# Side-chain recognition between a nanobody and NhaX

The target is the stress response protein NhaX from Burkholderiaceae.

Target sequence: MFKRIVVAIDGSRTSRRAFESALELAATHGAVLQPYYVVENAPVYYDVPGYDPSILRDELADQGAKLADEANAEMKQRGVQGAVAIAEGSSVDDVAEMVLAAATAFNADLLVMGTHGRKGFQRLLLGSVAERCLRQATLPVLLIPASSGTGATTGAKL

Starting nanobody, numbered sequentially: EVQLVESGGGLVQAGESLRLSCAASGSLDRILITGWYRQPPGKQREGVAAITILGNAFYAESVKGRFAISKANAKNTVYLQMNSLRPEDTAVYYCKVGLDGRDYWGQGTQVTVSS

Modelled complex:
């Protein structure tokens, strides 16, 4: 019986669907839900005056804060306990380890995630983070696919 | 894999305008930062303009006031409006996209400005 759920979110449509599924599971089971968002901290350089990689980093952090506010509000509306956790990531290879460590630190009994994230390439069966999580996980993992693209018009806000 | 397609280059006279486009293929939800570099004949590639995910735009001093970068998120497309073109703007123009800690480059489009 799932009572402590972590759901990985990154603002993509797939992660939005993963969040919605995790929120429904948590509401049904009376579980504590921790959405987990990793803010990318890898610098991107452009050789133009006035731009510095910290500008993009701060913009991404601001977007993460807004996603957290929205997710927390939805959890409150549904009566689901928990709060979004935000962490700063340094590389693609670190994200899967961070997600699993967050699940361990939360004492999660279920990890929910999308099959693809922000870097989702439709050609691939699984995104790199999901694949790495599956290979290394010691807890149940629920994967939420990108879906059929039916009339669910939630958008990619998470 | 992200593929970038530049278009809009060509031969123009000094003082005229061109509009470059850079379309990113795929169903990407977000592009973190997009911009333009250029490589003048016999010179190193140099930054021209960039636009961030929240729409903050930055320009090289030599093009400020003449060039305007913009984006259409629904189309995954970035535009560079180049006004009051000068012969020194002659270069191959490259689109560069930053996505989740990786850089992607287009193949380039030639802009030639005759005096």
């Amino acid at each position: 019986m799932f009572k402590r759920i972590v759901v990985a979110i990154d603002g993509s449509r797939t992660s939005r669907r993963a969040f919605e599924s995790a929120l429904e599971l948590a509401a049904t089971h009376g579980a504590v839900l921790q959405p987990y968002y990793v803010v990318e901290n890898a610098p991107v350089y452009y050789d133009v005056p006035g731009y510095d990689p910290s500008i993009l980093r701060d913009e991404l952090a601001d977007q993460g804060a807004k996603l957290a506010d929205e997710a927390n509000a939805e959890m409150k509306q549904r009566g689901v306990q928990g709060a979004v956790a935000i962490a700063e990531g340094s590389s693609v290879d670190d994200v899967a380890e961070m997600v699993l460590a967050a699940a361990t630190a939360f004492n999660a009994d279920l990890l929910v995630m999308g099959t693809h994230g922000r870097k989702g390439f439709q050609r691939l069966l699984l995104g790199s983070v999901a694949e790495r999580c599956l290979r290394q996980a010691t807890l149940p993992v629920l994967l939420i696919p990108a879906s059929s693209g039916t009339g669910a018009t939630t958008g990619a806000k998470l | 894999e992200v593929q970038l397609v530049e278009s809009g280059g060509g031969l123009v006279q000094a003082g005229e305008s061109l509009r470059l486009s850079c379309a990113a293929s795929g169903s990407l939800d977000r592009i973190l930062i997009t911009g333009w570099y250029r490589q003048p004949p016999g010179k190193q590639r140099e930054g021209v303009a960039a636009i961030t995910i929240l729409g903050n735009a930055f320009y090289a001093e030599s093009v400020k006031g003449r060039f305007a970068i913009s984006k259409a998120n629904a189309k995954n497309t970035v535009y560079l409006q180049m006004n009051s073109l000068r012969p020194e703007d002659t270069a191959v123009y490259y689109c560069k996209v930053g996505l989740d800690g990786r850089d992607y480059w287009g193949q380039g489009t030639q802009v030639t400005v005759s005096s």

All structures are computed, and each change in binding is a prediction from the modelled interface, not a measurement.

## 1. Positions 27 and 32

Two substitutions alter CDR1 of the starting template: S to V at position 27 and L to K at 32. S27 hydrogen-bonds to the target's Q122, while L32 rests against its helical L56 and L60.

Predicted binding goes down, and no reliable pose emerges. Valine cannot make the serine's hydrogen bond, and lysine brings charge to a hydrophobic patch; either could be responsible.

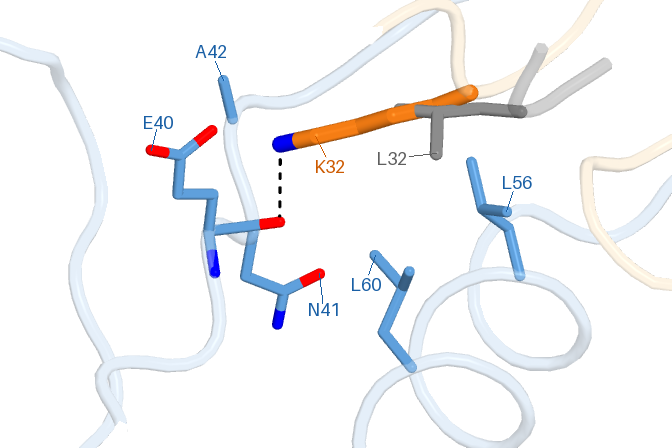
L to K at 32 near target E40, L56 and L60, with old side chains gray, new ones orange and target residues blue. Here and below, any dashes link polar atoms that lie close in one sampled model; the discussion ignores those that don't recur across predictions.

## 2. Positions 29, 30, 50 and 59

This variant has D to Y at 29, R to L at 30, A to F at 50 and Y to W at 59. D29 touches target S12 and R13, and R30 hydrogen-bonds to D10 and Q63. In CDR2, A50 lies against target Y46 and Y59 grazes P49.

The computed verdict is greatly reduced binding, without a dependable pose. Leucine forfeits the arginine's hydrogen bonds, and phenylalanine may crowd Y46.

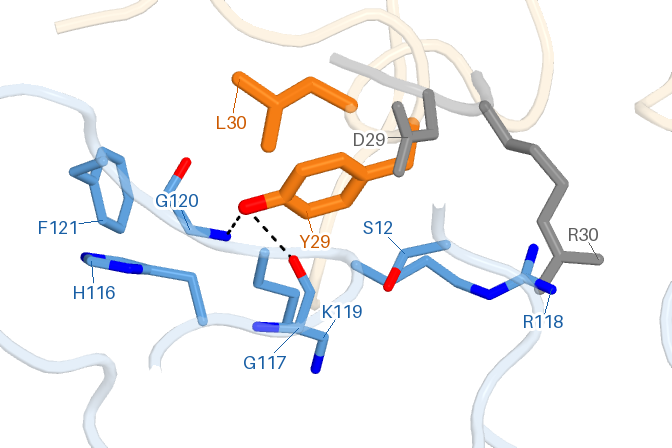
D to Y at 29 and R to L at 30, with target S12 and H116 through F121.

## 3. Positions 28, 29, 34 and 101

The substitutions are L to F at 28, D to Y at 29, T to G at 34 and, in CDR3, G to S at 101. Only D29 makes substantial contact, with target S12 and R13.

The variant is predicted to outperform the template, and replaces it. Y29 lies against target E40 and R118, S101 hydrogen-bonds to the target's N41 backbone, and binder R30 gains a salt bridge to E40. F28 and G34 remain marginal. Better engagement around E40 probably helps, though no substitution is tested alone.

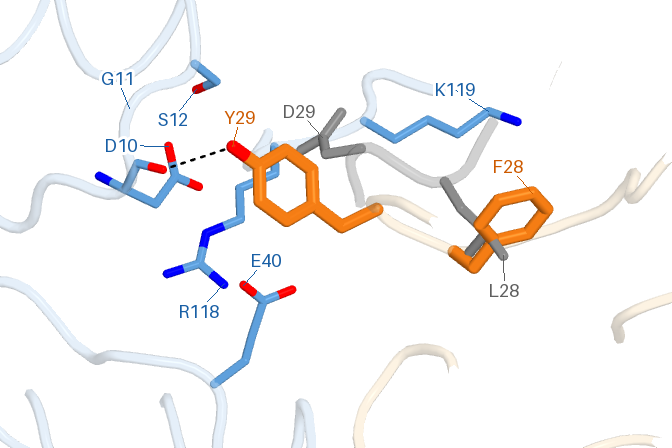
D to Y at 29 and L to F at 28 near target S12, E40 and R118, with the old binder overlaid on the new pose.

## 4. Positions 28, 56, 96 and 98

This variant combines F to L at 28, N to Y at 56, K to R at 96 and G to S at 98. N56 hydrogen-bonds to target E59, and K96 to Y45 and Y46. F28 and G98 are peripheral.

Predicted affinity worsens. R96 preserves the lysine's contacts and S98 meets target V44, but Y56 trades a hydrogen bond for packing. The pose shifts, separating binder Y29 and L32 from target E40, which may explain the decline.

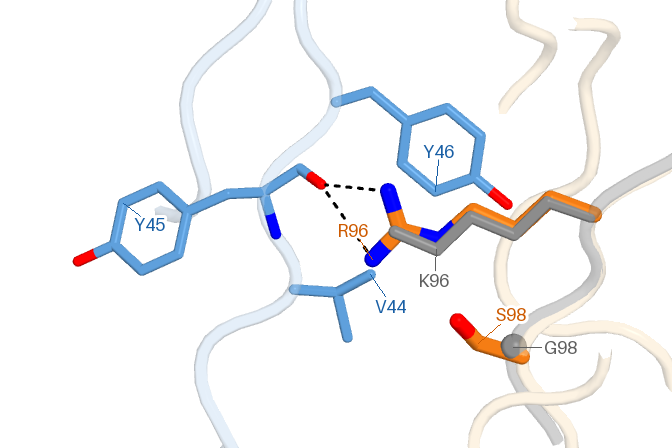
K to R at 96 and G to S at 98 beside target V44, Y45 and Y46, with the old binder overlaid on the new pose.

## 5. Positions 50, 58, 96 and 98

Here the substitutions are A to V at 50, F to Q at 58, K to Y at 96 and G to Y at 98. A50 and K96 contact target Y46, which G98 skims; F58 covers target G50, Y51 and I55.

Binding is predicted to be much weaker than the template's, and no pose is convincing. Added bulk around Y46 and the loss of F58's ring are both plausible causes.

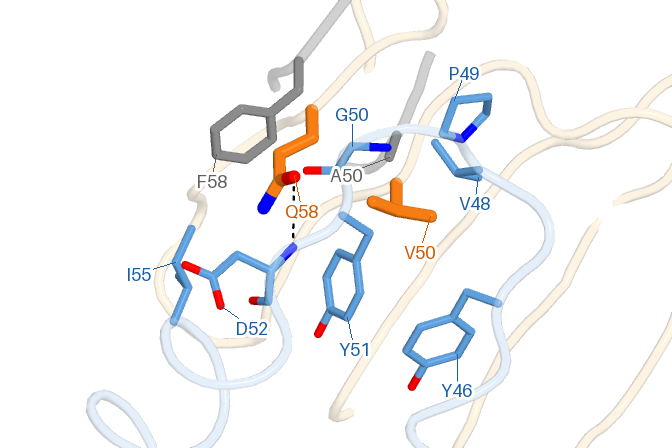
F to Q at 58 and A to V at 50, with target Y46, Y51 and I55.

## 6. Positions 29 and 34

CDR1 receives Y to R at 29 and G to I at 34. Y29 lies against target E40 and R118, while G34 only brushes Y46.

Modelled binding falls. R29 forms a salt bridge with E40, but the binder moves: its R30 loses target Q63, L32 loses L60 and I33 loses L56. The new charge pair apparently cannot repay these losses along the helix.

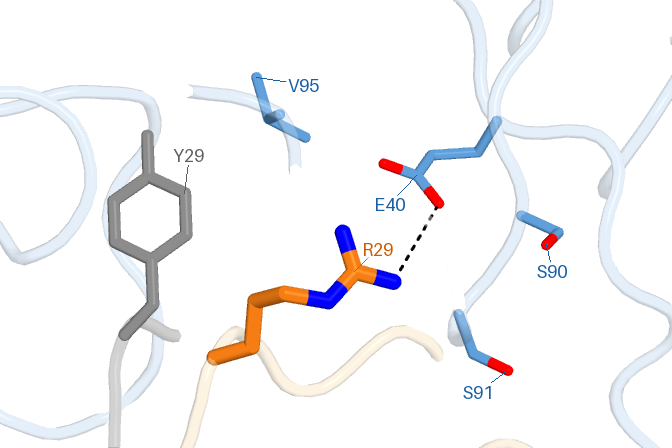
Y to R at 29 near target E40 and S91, with the old binder overlaid on the new pose.

## 7. Positions 32 and 97

The variant carries L to Y at 32 and V to K at 97. L32 spans target E40 and L60; V97 hardly reaches Y46.

The prediction is sharply reduced binding. Y32 meets target L56 in a shifted pose, and binder Y29 and R30 lose their E40 contacts. K97 stays marginal, so it could instead act by disturbing the nanobody's own structure.

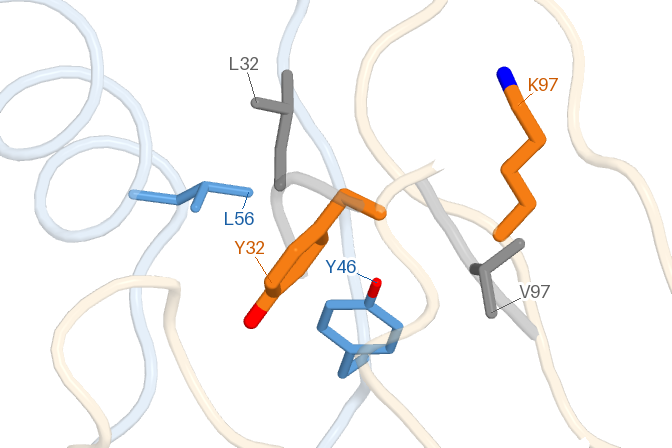
L to Y at 32 and V to K at 97 near target Y46 and L56, with the old binder overlaid on the new pose.

## 8. Positions 28 and 32

The substitutions are F to W at 28 and L to F at 32. F28 grazes target K119 and F121, and L32 contacts E40 and L60.

This variant is expected to underperform the template badly. W28 remains peripheral, F32 keeps E40 but loses L60, and binder R30 releases target Q63. A flat ring may fit less well than leucine, although these modest changes do not fully explain so large a drop.

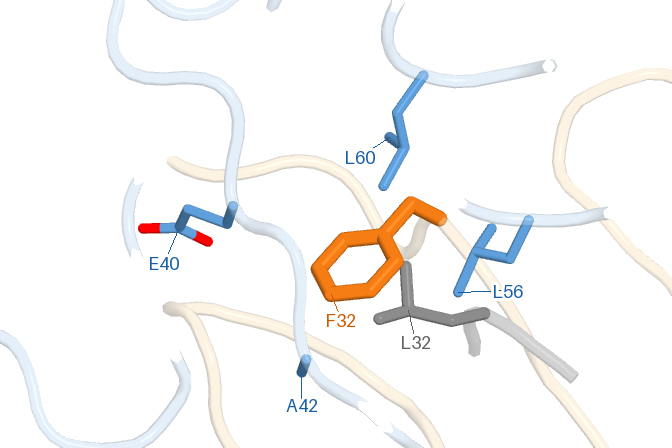
L to F at 32 among target E40, A42, L56 and L60.

## 9. Positions 27 and 32

S to M at 27 accompanies L to Y at 32. In this template S27 touches target F121, and L32 sits against E40 and L60.

Computed affinity declines. M27 makes little contact, while Y32 reaches target L56 and L60 and hydrogen-bonds to R118. The pose shifts, however, and binder Y29 and R30 again lose E40, suggesting that tyrosine gains its contacts at its neighbours' expense.

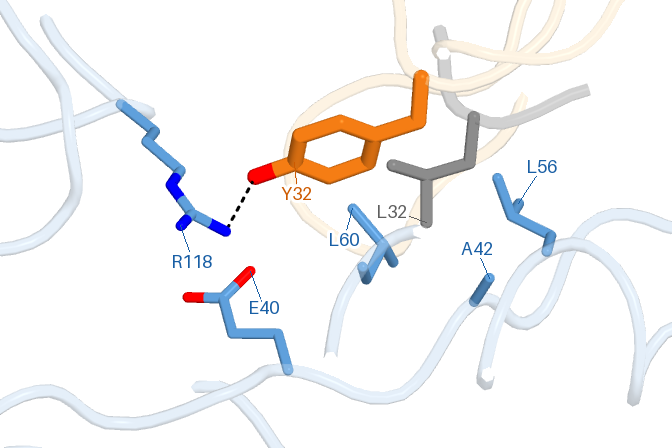
L to Y at 32 with target E40, L56, L60 and R118.

## 10. Positions 54 and 100

This variant has L to R at 54 in CDR2 and D to F at 100 in CDR3. L54 touches target E59 and Q63, with a backbone hydrogen bond to E59. D100 has no lasting partner.

Predicted binding strengthens, and the variant becomes the template. R54 retains the E59 contacts and adds a salt bridge to target D62. F100 settles against target E40, G89 and V95, while binder Y29 disengages. A cation suits the acidic helix, and replacing aspartate with a ring may relieve repulsion from E40 while burying surface. Their separate contributions are unknown.

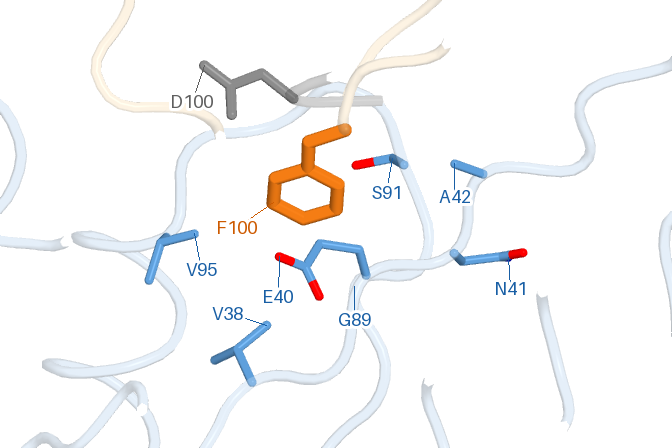
D to F at 100 with target E40, G89 and V95.

## 11. Positions 30, 54, 100 and 101

The substitutions are R to Q at 30, R to N at 54, F to Y at 100 and S to Y at 101. The arginines pair with target E40 and D62, respectively. F100 contacts target E40, G89 and V95, and S101 skims V92.

Binding is predicted to go down. Both tyrosines touch E40 and hydrogen-bond to it through their backbones, with Y101 taking over G89 and V95. Both salt bridges disappear, however, which probably outweighs the added packing.

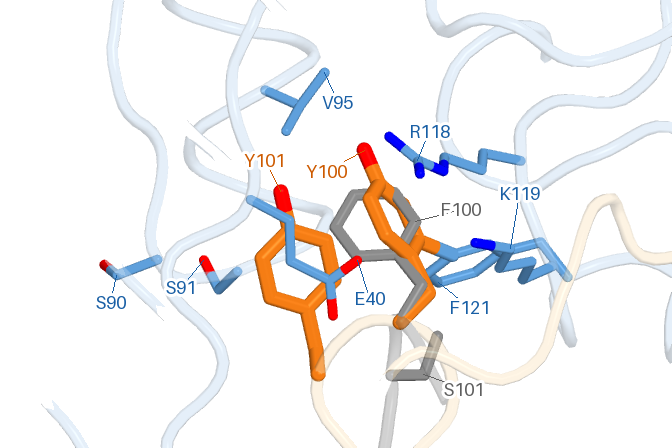
F to Y at 100 and S to Y at 101 near target E40, V95 and R118, with the old binder overlaid on the new pose.

## 12. Positions 30, 35, 59 and 100

This variant combines R to K at 30, G to L at 35, Y to N at 59 and F to Y at 100. R30 links target E40 and Q63, and G35's backbone hydrogen-bonds to Y46. Y59 is peripheral, while F100 occupies the patch beside target V95.

The modelled verdict is reduced binding. In a shifted pose, K30 makes neither of arginine's bonds, L35 exchanges the hydrogen bond for packing, and Y100 moves to target L60, Q63 and R118. Positive charge alone seems insufficient at 30, though the accompanying substitutions cloud that inference.

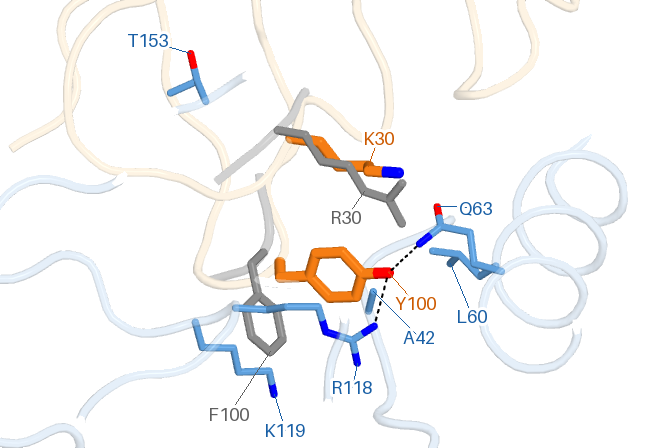
F to Y at 100 and R to K at 30 near target L60, Q63 and R118, with the old binder overlaid on the new pose.

## 13. Positions 30, 35, 54 and 101

Here the substitutions are R to N at 30, G to Y at 35, R to N at 54 and S to I at 101. The arginines supply the salt bridges, G35 bonds to target Y46, and S101 lies near V92.

The variant is predicted to fall far short of the template and has no credible pose. Both positive charges are gone, and tyrosine at 35 may obstruct Y46.

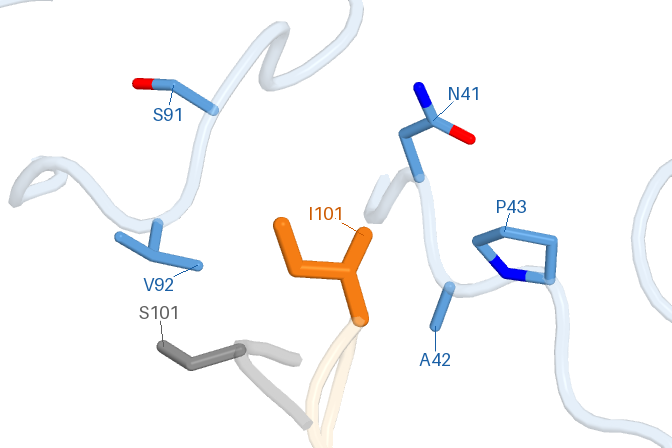
S to I at 101 near target N41 and V92, with the variant overlaid on the template's pose.

## 14. Positions 54 and 97

R to Q at 54 is paired with V to T at 97. R54 engages target E59 and D62, whereas V97 scarcely touches Y46.

Predicted affinity worsens greatly. Q54 keeps E59 but offers D62 only a neutral hydrogen bond. The pose shifts, and binder R30 loses target E40 and Q63. The missing charge may matter, but T97, though still marginal to the interface, cannot be excluded.

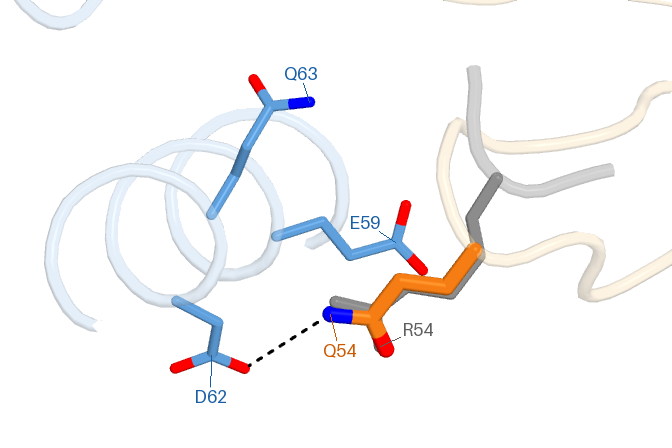
R to Q at 54 beside target E59, D62 and Q63.

## 15. Positions 28, 29, 32 and 34

CDR1 receives F to L at 28, Y to V at 29, L to K at 32 and G to A at 34. Only L32 is well engaged, against target E40, L56 and L60.

Computed binding is much weaker than the template's. L28 reaches target T14 and H116, and K32 lies against L56 and L60 without pairing with E40. The pose shifts and binder R30 loses its salt bridge. Charge beside the two leucines is a likely liability.

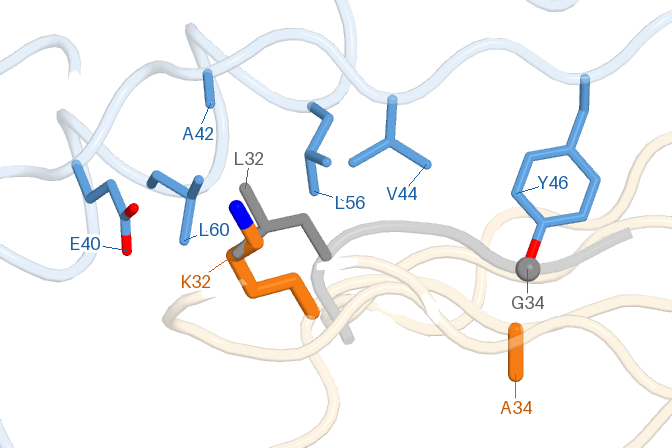
L to K at 32 and G to A at 34 near target E40, Y46, L56 and L60.

## What NhaX asks of a binder

The best design is variant 10, which also carries the substitutions of variant 3. It is predicted to bind far better than the starting nanobody, with moderate confidence in its interface.

Final sequence: EVQLVESGGGLVQAGESLRLSCAASGSFYRILIGGWYRQPPGKQREGVAAITIRGNAFYAESVKGRFAISKANAKNTVYLQMNSLRPEDTAVYYCKVGLFSRDYWGQGTQVTVSS

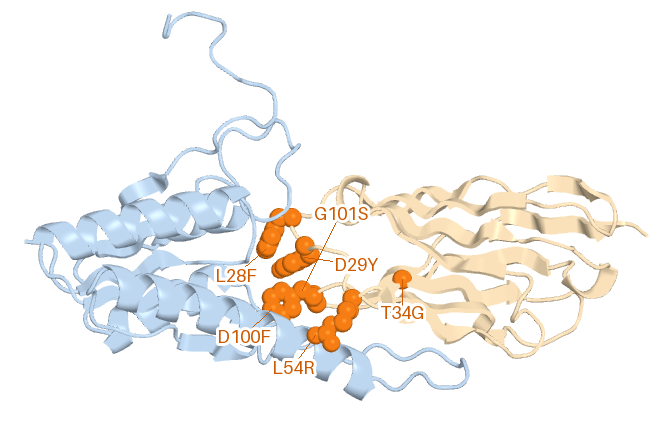
The final complex, with the target pale blue, the binder pale orange and side chains that differ from the start as orange spheres.

The predictions favor a close fit around the target's loop from V44 to Y51. Binder I33 and F58 provide hydrophobic cover, Y37 and K96 hydrogen-bond to the loop's backbone, and small G35 and A50 leave room for Y46.

Along the target's helix, they favor leucine at binder position 32 against L56 and L60, hydrogen bonding from T52 to E59, and arginine at 54 opposite D62. Target E40 is best served by arginine at 30, which also reaches Q63, and phenylalanine at 100, which extends to G89 and V95.

The changes to avoid are rings or lysine at 32, bulk at 35 or 50, replacement of either arginine, and new contacts that displace established ones. Because every variant combines substitutions, these preferences are inferences rather than isolated effects.